The target is a bacterial GST C-terminal domain-containing protein.

Target sequence: MHGYVVQWYFDEVGASGPDYYPEPLQAGIDELNERIYRTVNNGVYKSGFATTQEAYRDAVTDLFGTLDLLEERLATRRYLLGTKITEADWRLFTTLVRFDPVYYGHFKCNVRQLVDYPNLWGYTRDLYQHPGIAGTVDIPYIKAHYYGSHETINPYRIVPVGPEIDFTIPHDRSRLSG

Starting minibinder sequence: GEKIELTKEEFDEVLRNMFRLEFKYMGYSDEEIEKKLDSFDKKISIKQFIENQGPLLFLVNFKRNLKKVLKKREERR

Predicted structure:
Amino acid sequence: MHGYVVQWYFDEVGASGPDYYPEPLQAGIDELNERIYRTVNNGVYKSGFATTQEAYRDAVTDLFGTLDLLEERLATRRYLLGTKITEADWRLFTTLVRFDPVYYGHFKCNVRQLVDYPNLWGYTRDLYQHPGIAGTVDIPYIKAHYYGSHETINPYRIVPVGPEIDFTIPHDRSRLSG
Amino acid sequence: GEKIELTKEEFDEVLRNMFRLEFKYMGYSDEEIEKKLDSFDKKISIKQFIENQGPLLFLVNFKRNLKKVLKKREERR
């Protein structure tokens, strides 16, 4: 389980390849990770599981406040810390790739779709299209998991038929590679 | 591909470091985190992480924490 699984995914993402937590960038990565986890990765759950209108509004406000800020940040930077992919990008990616298929509807994160954020949408496609990454994203499985796991939100376990989303659409993010 | 052998103790330490960070992000105190790490089911926790966050992020975080454990191994030699 432990070594075998890690070996396989290293090969798919270039196990001899990039250091996603390089020392000069660690402070920036840690700062982004904290905000992304608090308001985005966990923010979608705070929104979906809120039991008061105020808790929901607070979570959604923080979530989209961060997404709007990151949208602006990515207008001039290919990746969150500049021209190199870091752990912060992969942390954000996990929520972005699930956003329109799951979090928008299932967790009521419905102010704006990922596909309506020009920079975040292109950024997600850029990361998805990196070698080895597409194989880590199984949208039908992800939807089955989420829509089947949360009785208080979706008691009849109905899996929505949409949205149709295509992460393979060409992007122009290489224009930002220094 | 790259293959790194770990003792059971080293593998457990990598996982503890990984999940320590996740629990910190969840807002638990250091004392609460160590108690959770002493009693959590590693297999279930790995499965839940992968289901909710995907295998890519798991591998990225594992690699970072593996480097810490391997550095300790070198320092003991």
């Amino acid at each position: 389980m432990h070594g075998y699984v890690v070996q396989w995914y290293f090969d798919e993402v270039g196990a001899s390849g990039p250091d996603y937590y390089p020392e000069p960038l660690q402070a920036g990565i840690d700062e982004l990770n904290e905000r992304i986890y608090r308001t985005v990765n966990n923010g979608v759950y705070k929104s979906g599981f809120a039991t008061t209108q105020e808790a929901y509004r607070d979570a959604v406000t923080d979530l989209f406040g961060t997404l709007d800020l990151l949208e602006e940040r990515l207008a001039t930077r290919r990746y969150l810390l500049g021209t190199k992919i870091t752990e912060a990008d992969w942390r954000l990616f996990t929520t972005l790739v699930r956003f329109d298929p799951v979090y928008y509807g299932h967790f009521k994160c419905n102010v704006r779709q990922l596909v309506d954020y020009p920079n975040l949408w292109g950024y997600t496609r850029d990361l998805y299209q990196h070698p080895g990454i597409a194989g880590t994203v199984d949208i039908p499985y992800i939807k089955a998991h989420y829509y089947g796991s949360h009785e208080t939100i979706n008691p009849y376990r109905i899996v929505p038929v949409g949205p149709e989303i295509d992460f393979t659409i060409p992007h122009d993010r290489s224009r930002l590679s220094g | 591909g790259e293959k790194i052998e770990l003792t059971k103790e080293e593998f457990d330490e990598v996982l503890r470091n990984m999940f320590r960070l996740e629990f910190k992000y969840m807002g638990y105190s250091d004392e609460e985190i160590e108690k959770k790490l002493d009693s959590f089911d590693k297999k279930i926790s790995i499965k839940q992480f992968i289901e909710n966050q995907g295998p890519l992020l798991f591998l990225v975080n594992f690699k970072r924490n593996l480097k810490k454990v391997l550095k300790k191994r070198e320092e003991r030699r």

All structures and effects described here come from comparing computed models of the complex, and none has been measured.

If binder Phe11, a helix 1 residue with no steady target contact, were changed to Tyr, would you expect a stronger or weaker binder? Far weaker, by prediction. The mutant cannot be placed on the target with confidence, which the contacts do not explain. The starting design remains the template, the best design so far, on which each edit is made.

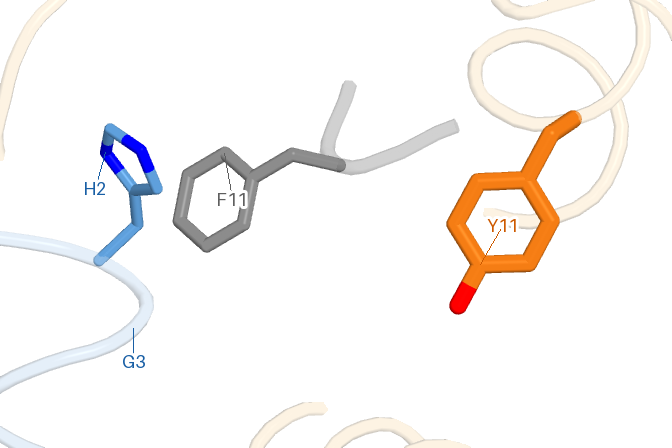
Phe11 to Tyr, overlaid on the template's pose near target His2 and Gly3, with the old side chain gray, the new one orange and target residues blue. In every panel, a dashed line is a polar contact in that particular model; the text counts only contacts that most of the models share.

Is Glu2 to Lys, at a binder loop position with no lasting hold on the target, harmful or helpful? Neither, the models suggest. Lys2 only grazes target Phe10, Asp11 and Ala15, probably too lightly to matter. Binder Tyr25 gains a hydrogen bond to target Asn33, but the edit is not kept.

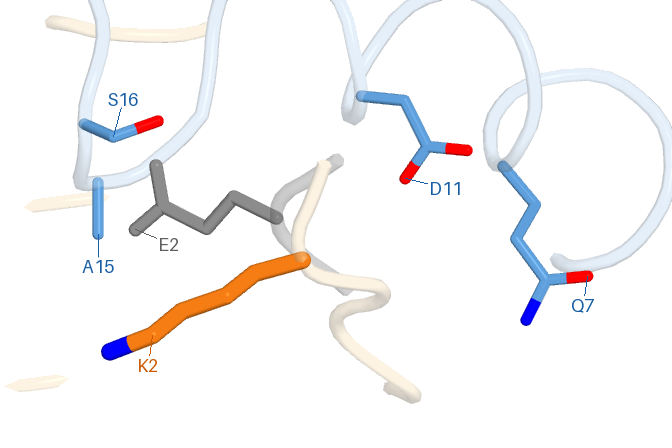
Glu2 to Lys, with target Gln7, Asp11, Ala15 and Ser16.

Binder Pro55, in helix 4, rests against target Thr136. Does Pro55 to Arg strengthen or weaken the complex? It is predicted to do neither. Arg55 brushes target Gly135 and Thr136, and binder Leu59 picks up target Trp8. The proline ring seems dispensable, though the template retains it.

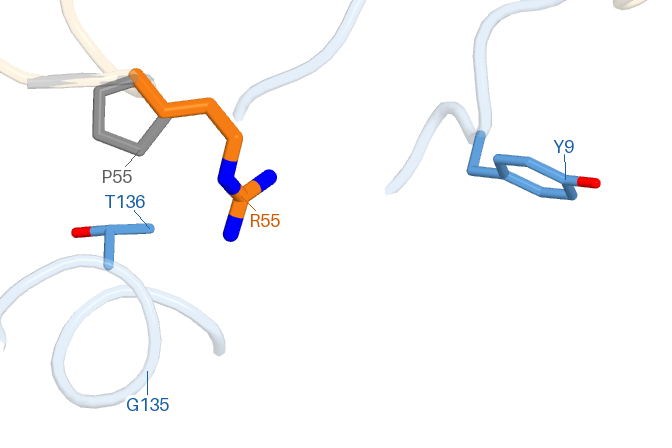
Pro55 to Arg, with target Tyr9, Gly135 and Thr136.

Is predicted binding impaired by Phe58 to His, at a helix 4 position that makes no consistent target contact? No, it's preserved. His58 also stays clear of the target. Binder Arg64 loses its hydrogen bond to target Tyr21, apparently at little cost, and the template is unchanged.

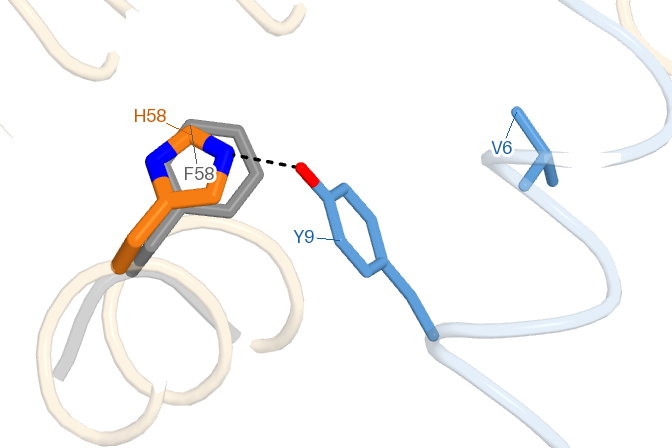
Phe58 to His, with target Val6 and Tyr9.

Binder Gly54, in the loop before helix 4, lightly touches target Thr94 and Arg98. How would you characterise the effect of Gly54 to Trp? Very unfavourable: predicted binding suffers greatly. No reliable bound arrangement emerges. The turn may lack room for an indole ring or need glycine's backbone flexibility, and Gly54 stays.

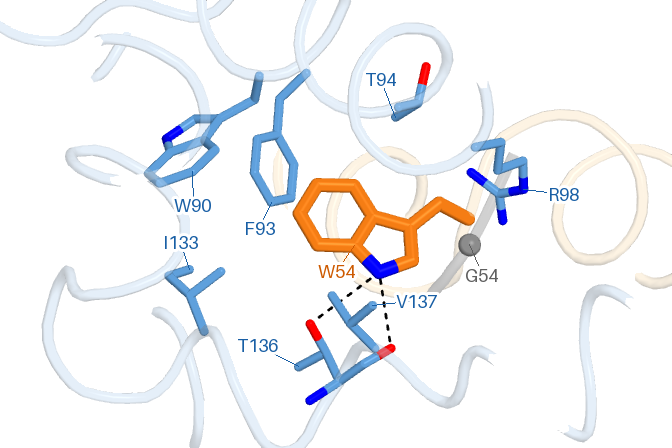
Gly54 to Trp, with target residues including Trp90, Phe93, Thr94 and Arg98.

Binder Asn61, in helix 4, just reaches target Glu87 and Arg91. Would Asn61 to Leu give a stronger or weaker binder? Stronger, by prediction. Leu61 packs against target Glu87, plausibly along the nonpolar part of that side chain, and leucine's greater preference for helices may also help. This mutant becomes the template.

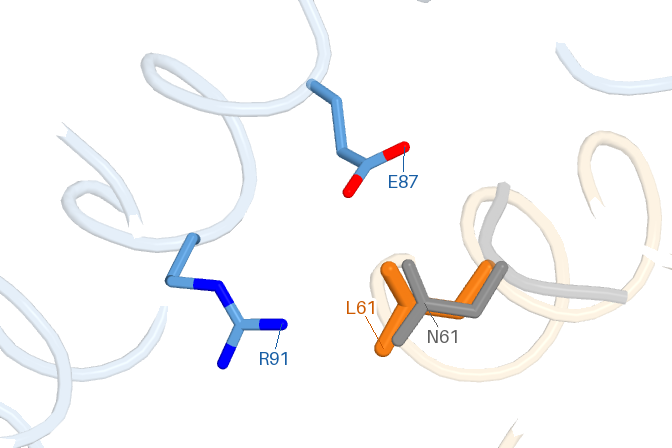
Asn61 to Leu, with target Glu87 and Arg91.

Binder Glu22, in helix 1, forms a salt bridge with target Arg91. Is Glu22 to His harmful or helpful? Harmful, according to the models. His22 lies against target Tyr37 instead. Elsewhere, binder Glu51 hydrogen-bonds to target Tyr141 and binder Asn52 meets target Tyr45, while binder Leu59 leaves target Phe10. The gains seem not to repay the lost charge pair, and Glu22 stays.

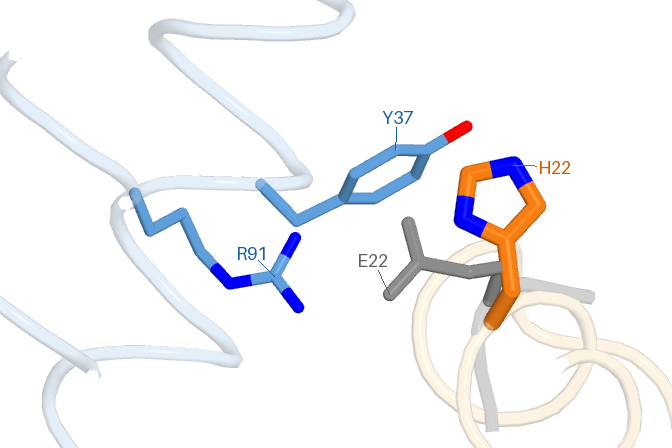
Glu22 to His, with target Tyr37 and Arg91.

Does Glu5 to Asp, which shortens a binder loop residue that skims target Tyr4 and Val5, strengthen or weaken the modelled complex? It does neither. Asp5 has no steady partner, and binder Leu59 loses its packing against target Phe10. Those contacts appear to count for little, and the template stands.

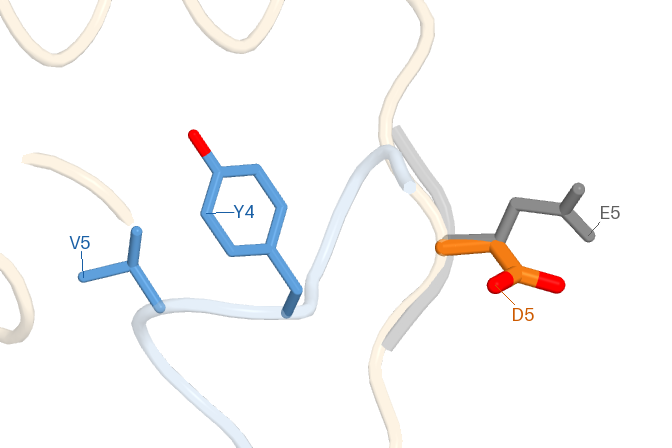
Glu5 to Asp, with target Tyr4 and Val5.

Binder Leu57, in helix 4, sits against target Trp90 and Arg91. Is predicted binding impaired by Leu57 to Asp? Yes, it is. Asp57 forms a salt bridge with target Arg91 and touches Thr94, and binder Arg64 pairs with target Asp30. However, position 57 no longer covers target Trp90, and binder Tyr25 and Val60 lose target Arg91 and Tyr20, respectively. Nonpolar packing is probably worth more here than added salt bridges. Leu57 is retained.

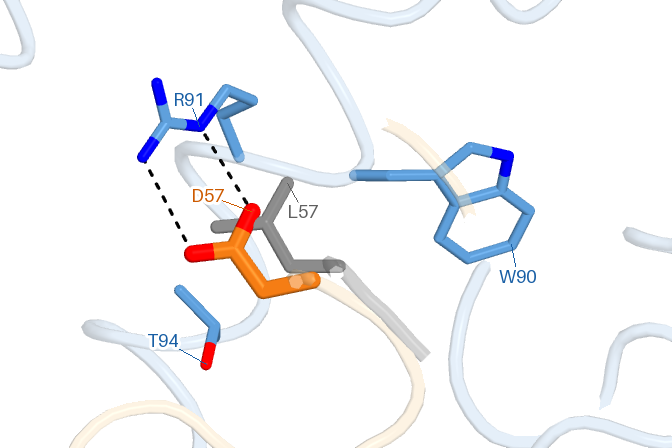
Leu57 to Asp, with target Trp90, Arg91 and Thr94.

Binder Leu6, in a loop, shares a backbone-to-backbone hydrogen bond with target Tyr4. What is the effect of Leu6 to Trp? Neutral: predicted binding is essentially unaltered. Trp6 packs against target Gln7 and Phe10, and binder Phe58 reaches target Val6. The new packing may merely offset the backbone bond it replaces, and the edit is set aside.

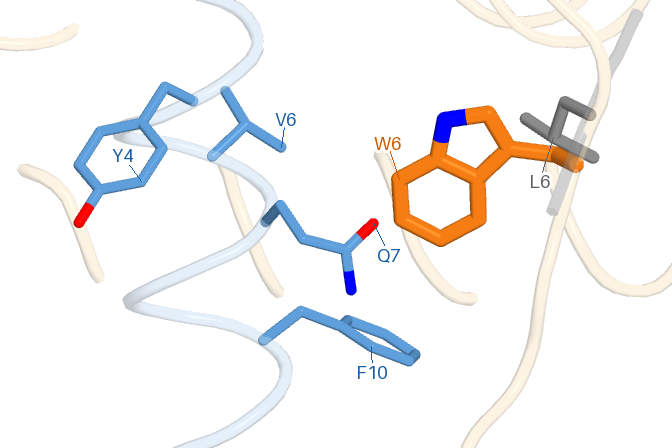
Leu6 to Trp, with target Tyr4, Val6, Gln7 and Phe10.

Binder Leu56, in helix 4, nestles among target Val13, Trp90, Phe93, Ile133 and Thr136. Would you expect Leu56 to Glu to make a stronger or weaker binder? Much weaker, as computed. Glu56 still touches target Phe93 and hydrogen-bonds to Thr136, but loses its other partners, and binder Phe62 slips off target Val6. Burying a charge in this hydrophobic pocket is the likely cost. Leu56 stays.

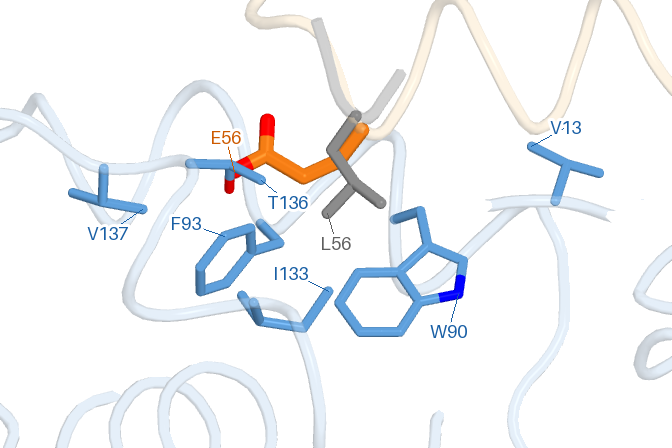
Leu56 to Glu, with target residues including Val13, Trp90, Phe93, Ile133 and Thr136.

Is Gly1 to Ala harmful or helpful, given that this end of the binder only brushes target Gln7 and Trp8? Neither, in the prediction. Ala1 leans on target Gln7, but a small contact at a chain end presumably adds little. The template keeps Gly1.

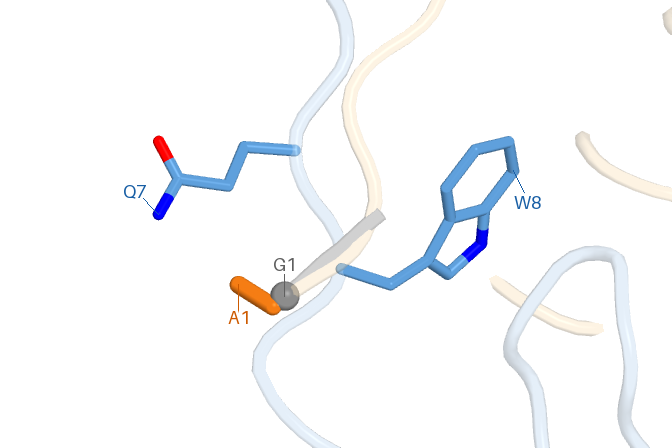
Gly1 to Ala, with target Gln7 and Trp8.

Does Glu22 to Tyr, replacing the binder's salt-bridge partner for target Arg91, strengthen or weaken the complex? It is predicted to weaken it. Like histidine, tyrosine settles against target Tyr37 and gives up the salt bridge. Both results suggest that the negative charge matters more than ring packing, and Glu22 remains.

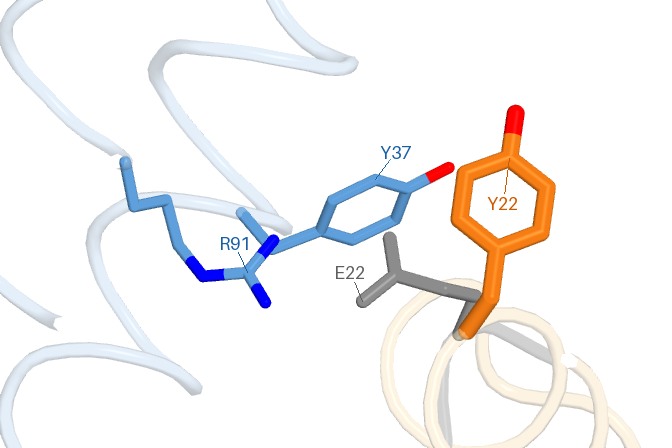
Glu22 to Tyr, with target Tyr37 and Arg91.

Binder Lys3, in a loop, lies along target Val5 and Gln7. Is computed binding impaired by Lys3 to Asn? No, it holds about steady. The shorter Asn3 keeps only target Val5, so the Gln7 contact looks expendable. The template does not change.

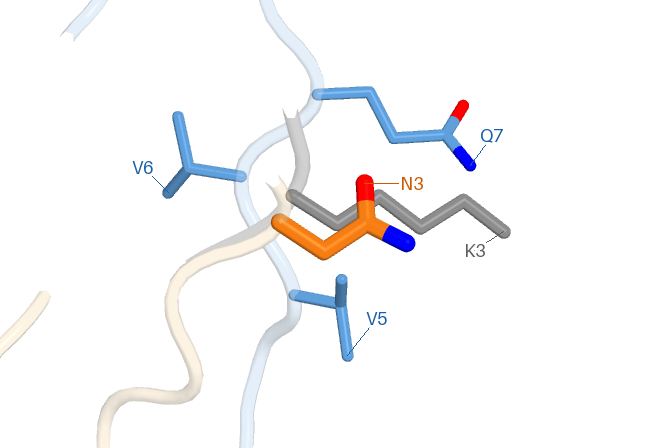
Lys3 to Asn, with target Val5, Val6 and Gln7.

Binder Tyr25, in helix 1, packs against target Asn33, Glu34, Tyr37 and Arg91. How would you characterise Tyr25 to Leu? Favourable: predicted binding improves. Leu25 touches the same residues, so the contacts alone do not explain the gain. A smaller, helix-favouring side chain may simply fit more comfortably. This mutant, which also carries Leu61, becomes the template.

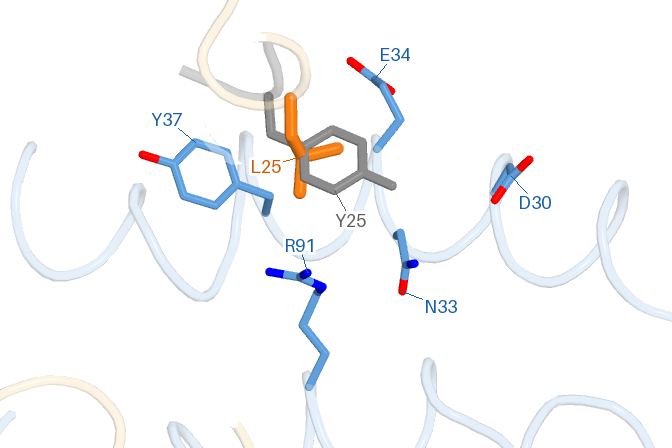
Tyr25 to Leu, with target Asp30, Asn33, Glu34, Tyr37 and Arg91.

In this template, binder Glu5 has no persistent target contact. Would Glu5 to Ser give a stronger or weaker binder? Neither; the prediction is comparable to before. Ser5 finds no partner either, which, as with aspartate, suggests a peripheral loop position. The edit is not carried forward.

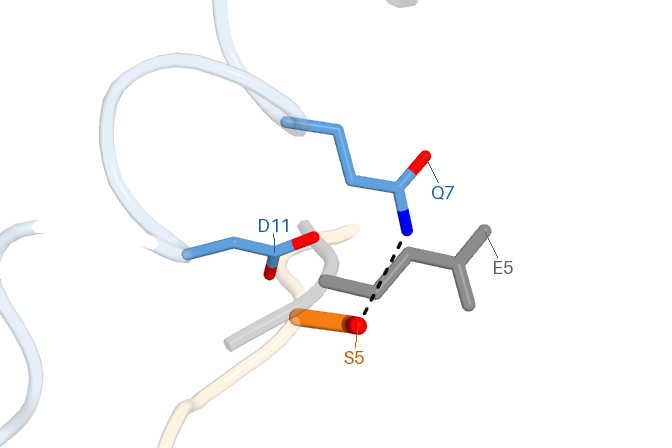
Glu5 to Ser, with target Gln7 and Asp11.

Binder Phe11 now rests on target Val6. Is Phe11 to Tyr harmful or helpful in this setting? Neither, the models indicate, and Phe11 stays. Tyr11 packs against target Tyr4 instead, perhaps an even trade. The same edit was severely damaging in the starting design's prediction, so its effect seems to depend on the rest of the binder.

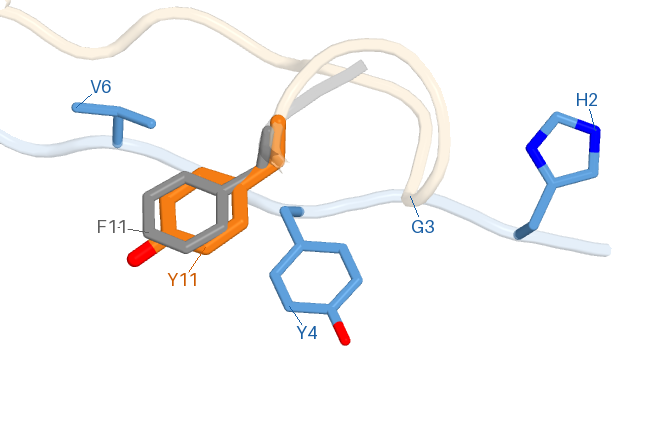
Phe11 to Tyr, with target His2, Gly3, Tyr4 and Val6.

Binder Lys63, in helix 4, lies against target Gly14 and hydrogen-bonds to the target backbone at Gly14, Gly17 and Pro18. Does Lys63 to Gln strengthen or weaken the modelled complex? It does neither. Gln63 keeps the bonds to target Gly14 and Pro18, so a neutral donor appears sufficient. The template keeps Lys63.

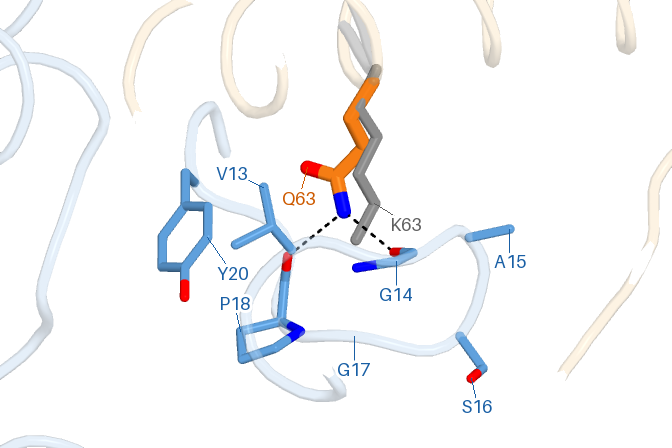
Lys63 to Gln, with target residues including Gly14, Gly17, Pro18 and Tyr20.

The best design overall combines Asn61 to Leu with Tyr25 to Leu. Its interface is modelled with confidence, and it is predicted to bind far better than the starting design.

Final sequence: GEKIELTKEEFDEVLRNMFRLEFKLMGYSDEEIEKKLDSFDKKISIKQFIENQGPLLFLVLFKRNLKKVLKKREERR

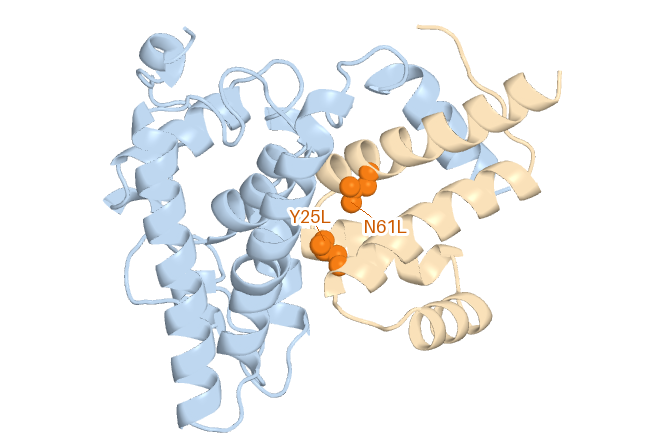
The final complex, with the target pale blue, the binder pale orange, and binder Leu25 and Leu61 as orange spheres.

The predictions favour a binder whose helix 4 presents a hydrophobic face. Binder Leu56 fills the pocket around target Trp90, Phe93 and Ile133, binder Leu57 covers target Trp90 and Arg91, and binder Leu61 meets target Glu87. In helix 1, they favour glutamate at position 22 to pair with target Arg91, and leucine over tyrosine at position 25, beside target Tyr37.

Polar contacts surround this core. Binder position 63 donates hydrogen bonds to the target backbone, with either lysine or glutamine serving. Binder Glu51, Asn52 and Gln53 add hydrogen bonds, and binder Arg64 and Lys67 form salt bridges with target Glu87 and Asp19, respectively, though no edit tests these positions.

The edits tried in the binder's N-terminal loop make little predicted difference. What the models disfavour is an acidic side chain at binder position 56 or 57, a ring in place of Glu22, or a bulky replacement for Gly54.